# Mutating a minibinder against a Vibrio START domain-containing protein

Target sequence: MRRLILLAALNILNTFFPAHATEPWTLYKEHGTVKVYSRITETEQMAVRAVAIVKAEPGALIALLHDEQRGPDWIANCRRLVIEARPSANERVIHVYYSAPWPVEDRDMLIDSVIHYDHQTQQLTISVRDVGGDYPLEKGYVRMENVIGQWQVIRLNQQQVQVTYQGQGSAAGHIPQWLENRLLLSSTYETFLNLASVIQEEVYQVPVETGSYSQKTEEKNR

Starting binder sequence: SSEIDKEFERKKDEIYDEVGKQMAEFSEKGMEIERKIAETGSEEEKKKLEEERDRLTDEVLAFLKKMGGKMEALKEDYAKKKAQ

All structures and binding effects here are predicted rather than measured, so they may be mistaken.

## Lys48 to Arg

Q: What does mutating Lys48 to Arg in the binder's second helix do?

A: The modelled interaction stays about the same. Neither positively charged side chain keeps a steady contact with the target, and the starting design is retained.

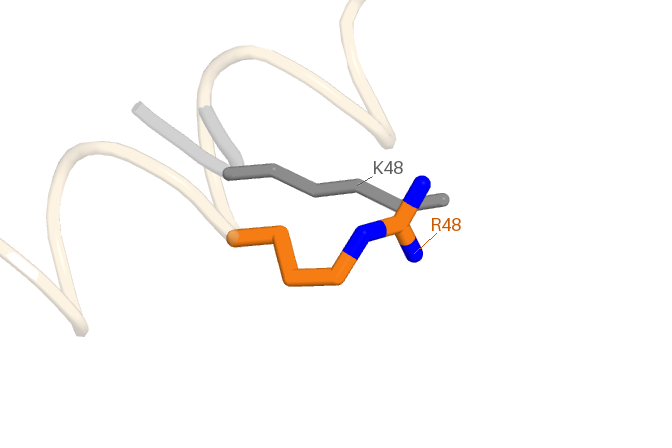
Lys48 to Arg, with the old side chain gray and the new one orange; target residues, blue in other close-ups, are too distant to appear. These views use one predicted model apiece and draw its polar contacts as dashes; some don't hold up in repeat predictions, and the text doesn't count them.

## Tyr16 to Met

Q: How does Tyr16 to Met, in the binder's first helix, fare?

A: Little changes in the modelled interaction, so Tyr stays. Both side chains rest against target Trp102, suggesting that this contact does not require an aromatic ring.

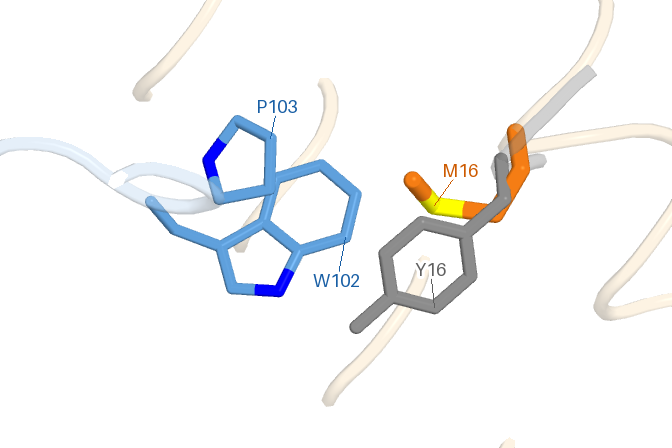
Tyr16 to Met, with target Trp102 and Pro103.

## Ser27 to Met

Q: What follows from Ser27 to Met in the binder's first helix?

A: The modelled interaction gets weaker. Ser grazes target Pro176 and Trp178, whereas Met lies against Pro176. Elsewhere, binder Asp54 gains packing with target Arg182 and binder Val60 with target Trp178, while binder Arg53 loses contact with Arg182. A nonpolar side chain may suit position 27 poorly despite the added packing.

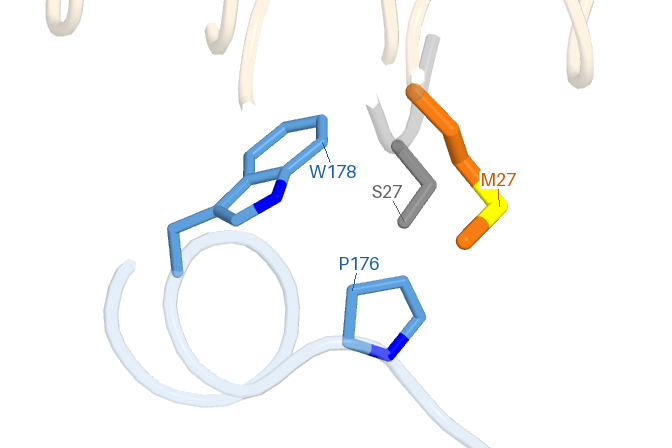
Ser27 to Met, with target Pro176 and Trp178.

## Met31 to Trp

Q: How does the binder respond to Met31 to Trp in its first helix?

A: This variant has a weaker modelled interaction. Met only brushes target Trp178, and the variant cannot be placed reliably, so contacts do not explain the loss.

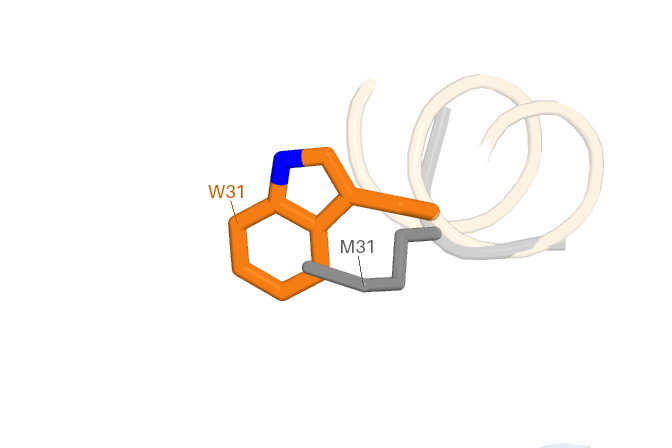
Met31 to Trp, overlaid on the earlier design's pose, with no target residue near enough to draw.

## Glu34 to Ser

Q: What about shortening binder Glu34 to Ser in the same helix?

A: The mutation weakens the modelled interaction. Glu lies against target Trp178, which Ser may be too short to reach, although the variant's placement is uncertain.

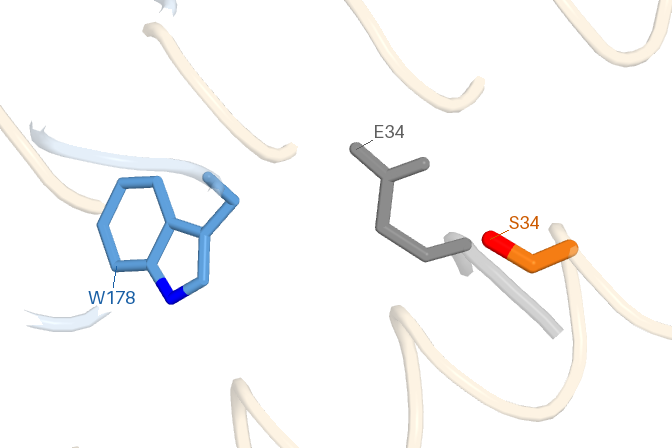
Glu34 to Ser, with target Trp178.

## Val19 to Lys

Q: What does Val19 to Lys do in the binder's first helix?

A: A weaker modelled interaction results. Val sits against target Trp102 and Pro103, a nonpolar patch that probably disfavors a long, charged side chain. There is no dependable pose to confirm this.

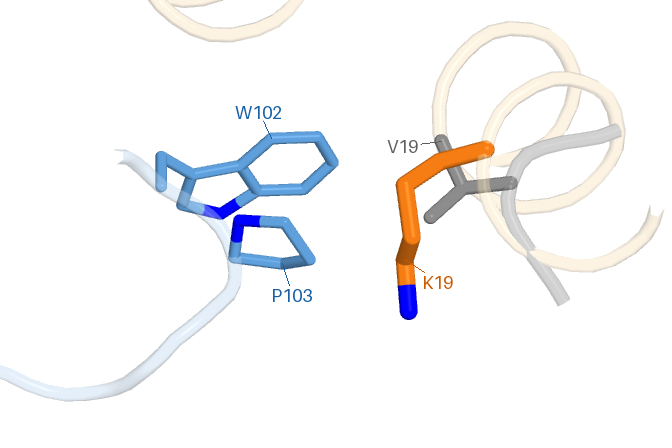
Val19 to Lys, with target Trp102 and Pro103.

## Gly68 to Val

Q: How does Gly68 to Val fare in the binder's second helix?

A: The modelled interaction becomes much weaker. Gly lightly touches target Trp102, and a branched side chain may crowd that ring. The variant's own contacts remain uncertain.

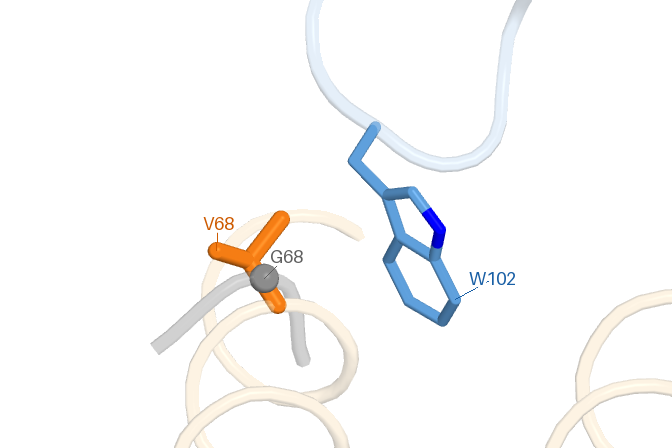
Gly68 to Val, with target Trp102.

## Ser27 to Val

Q: What happens on mutating binder Ser27 to Val?

A: Val makes the modelled interaction weaker, with no trustworthy pose. Losing Ser's hydroxyl beside target Pro176 and Trp178 may matter, since Val's side chain cannot form hydrogen bonds.

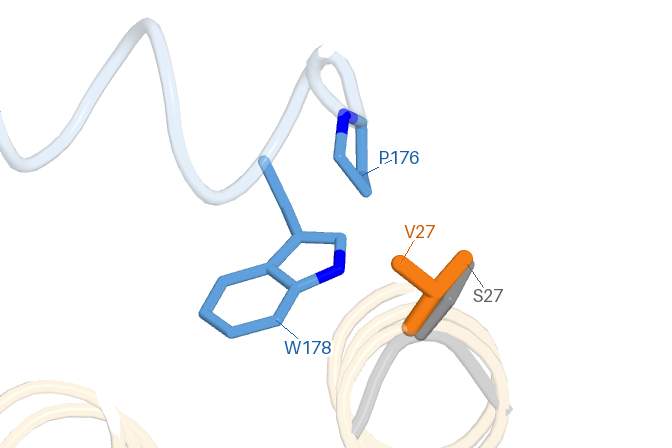
Ser27 to Val, overlaid on the earlier design's pose, with target Pro176 and Trp178.

## Met23 to Tyr

Q: What comes of Met23 to Tyr in the binder's first helix?

A: The modelled interaction weakens. Met skims target Leu179, while Tyr presses against both Pro176 and Leu179. These fuller contacts leave the decline unexplained.

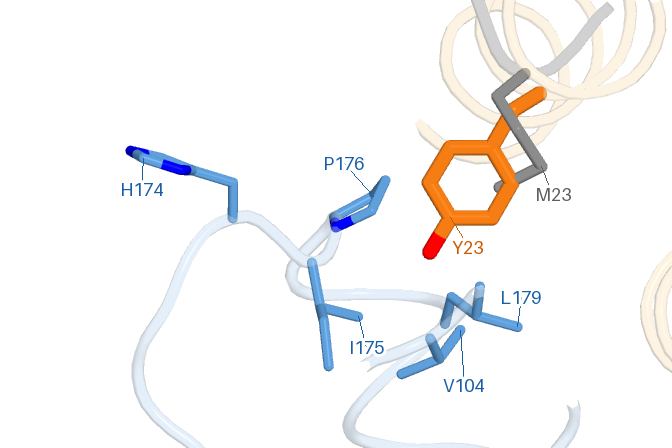
Met23 to Tyr, with target Val104, His174, Ile175, Pro176 and Leu179.

## Leu64 to Pro

Q: What is the effect of Leu64 to Pro in the binder's second helix?

A: The result is a far weaker modelled interaction. Leu meets target Pro101, but the variant has no reliable placement. Proline lacks the backbone NH used in helical hydrogen bonds and probably distorts the helix.

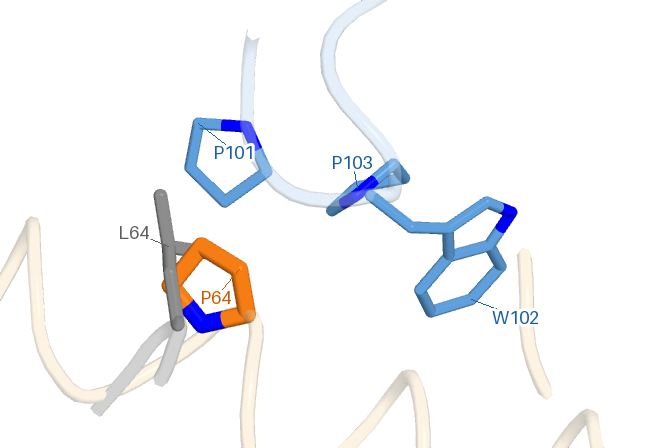
Leu64 to Pro, with target Pro101, Trp102 and Pro103.

## Leu64 to Met

Q: And binder Leu64 to Met?

A: The modelled interaction holds roughly steady. Met, nonpolar and comfortable in helices, keeps the contact with target Pro101 and adds Pro103 and Val104 without evident benefit. The starting sequence remains the best design so far.

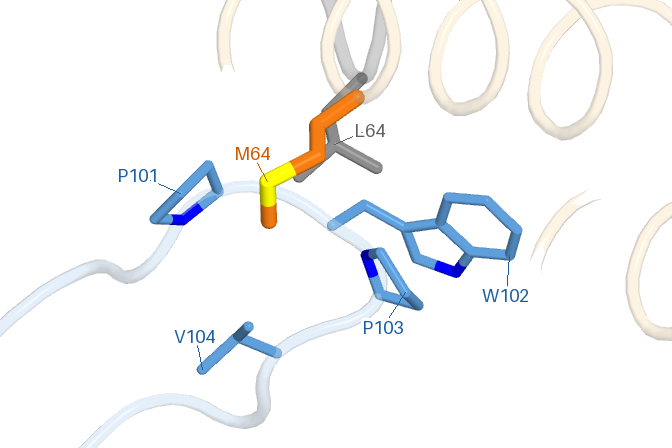
Leu64 to Met, with target Pro101, Trp102, Pro103 and Val104.

## Ser27 to Asp

Q: How does binder Ser27 to Asp fare?

A: The modelled interaction gets much stronger, making this the best design so far. Where Ser made only glancing contact, Asp nestles against target Pro176 and hydrogen-bonds to Trp178. Met also reached Pro176 yet fared poorly, so the hydrogen bond is the likelier source of the gain. Asp's carboxylate is a good acceptor and reaches farther than Ser's hydroxyl.

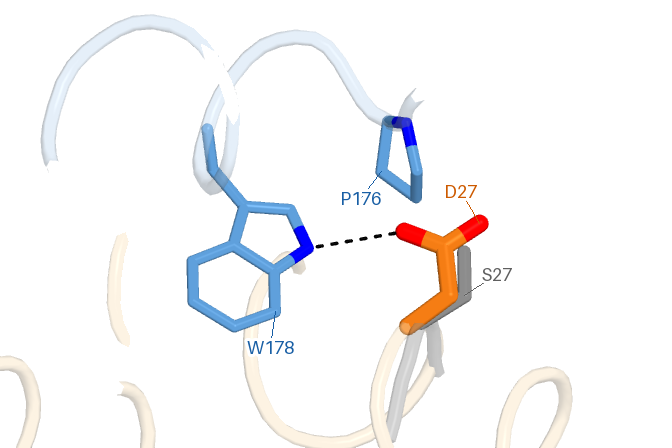
Ser27 to Asp, with target Pro176 and Trp178.

## Lys48 to Arg, with Asp27

Q: With Asp27 carried forward, what does binder Lys48 to Arg do?

A: It leaves the modelled interaction essentially unchanged. Neither residue engages the target consistently, and Lys stays.

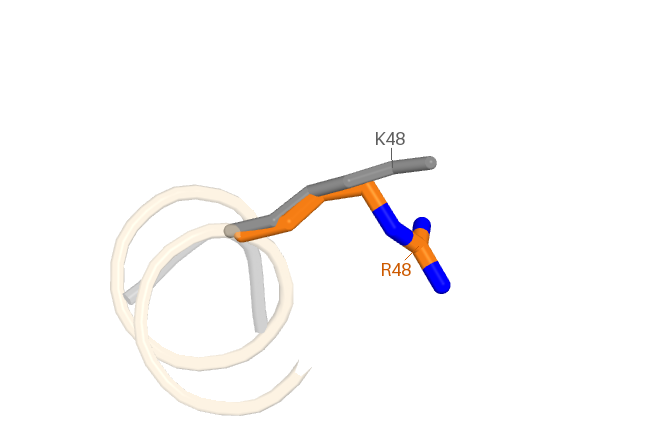
Lys48 to Arg, with no target residue near enough to draw.

## Arg53 to Leu

Q: What follows from Arg53 to Leu in the binder's second helix?

A: The modelled interaction grows stronger, and Leu53 joins Asp27 in the best design so far. Arg lay against target Arg182, bringing two positive charges together. Leu keeps that contact without the charge and also reaches target Trp178, while binder Thr57 gains contact with target Leu179. Reduced repulsion and added nonpolar packing may both contribute.

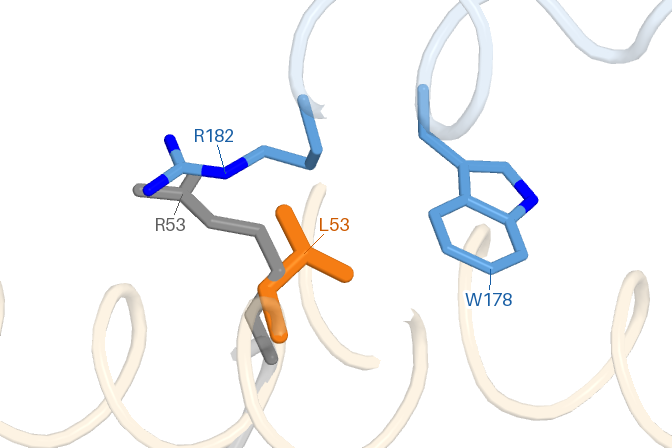
Arg53 to Leu, with target Trp178 and Arg182.

## Met67 to Glu

Q: How does the binder respond to Met67 to Glu in its second helix?

A: There is no clear shift in the modelled interaction, so Met is kept. Both residues lean on target Trp102, with Glu's methylene groups perhaps standing in for Met's nonpolar chain.

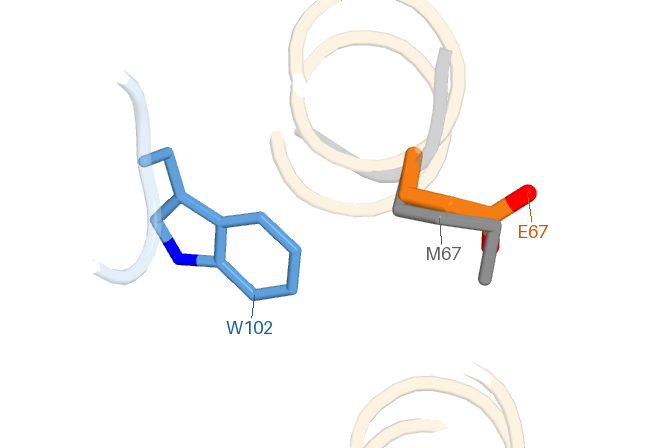
Met67 to Glu, with target Trp102.

## Glu50 to Lys

Q: What does the charge reversal Glu50 to Lys do in the binder's second helix?

A: The modelled interaction is about as strong as before, and Glu stays. Either residue only grazes target Thr26 and Arg182, probably too lightly for charge to matter.

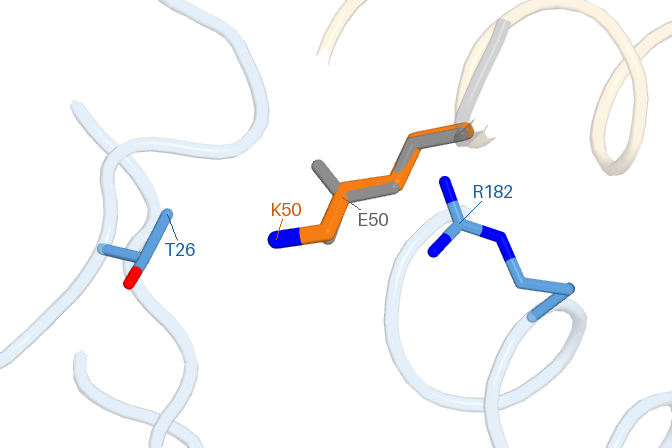
Glu50 to Lys, with target Thr26 and Arg182.

## Asp27 to Leu

Q: What happens on mutating binder Asp27 to Leu?

A: Leu gives a weaker modelled interaction, so Asp is retained. Contact with target Pro176 survives, but the hydrogen bond to Trp178 disappears. Because the two side chains are similar in shape, this points to polarity as Asp's advantage.

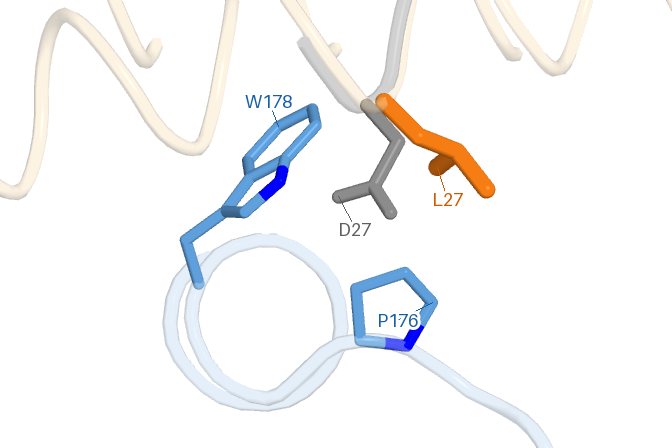
Asp27 to Leu, with target Pro176 and Trp178.

## Ser27 to Asp and Arg53 to Leu together

The best design overall carries these two mutations. Its modelled interaction is much stronger than the starting design's, and its interface is predicted with confidence.

Final binder sequence: SSEIDKEFERKKDEIYDEVGKQMAEFDEKGMEIERKIAETGSEEEKKKLEEELDRLTDEVLAFLKKMGGKMEALKEDYAKKKAQ

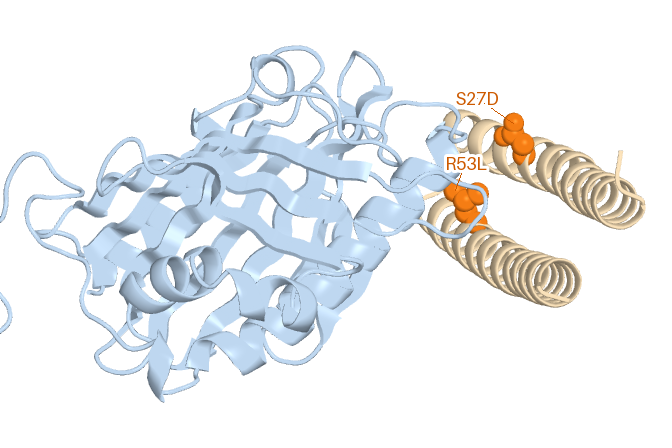
The final complex, with the target pale blue, the binder pale orange, and the side chains from Ser27 to Asp and Arg53 to Leu as orange spheres.

## What this target wants from a binder

Around the target loop from Pro101 to Pro103, the predictions favor a largely nonpolar surface, supplied by binder Ile15, Tyr16, Val19, Leu64, Met67 and Met71, with tiny Gly68 beside target Trp102. Met at binder position 16 or 64, or Glu at 67, is tolerated.

At target Pro176 and the helix that follows, they favor a short hydrogen-bond acceptor, Asp, at binder position 27 and a nonpolar side chain, Leu, at 53. Binder Glu34 and Leu56 also cover target Trp178, binder Asp54 forms a salt bridge with target Arg182, and binder Thr57, Val60 and Leu61 together meet target Leu179 and Leu183.

In the binder, the predictions disfavor Pro at 64 and Val at 68 most sharply. They also argue against nonpolar residues at 27, positive charge at 19 or 53, large aromatics at 23 or 31, and shortening Glu34 to Ser. Extra contacts alone do not ensure stronger predicted binding: the gains come where a side chain's chemistry appears to match the neighboring target residues.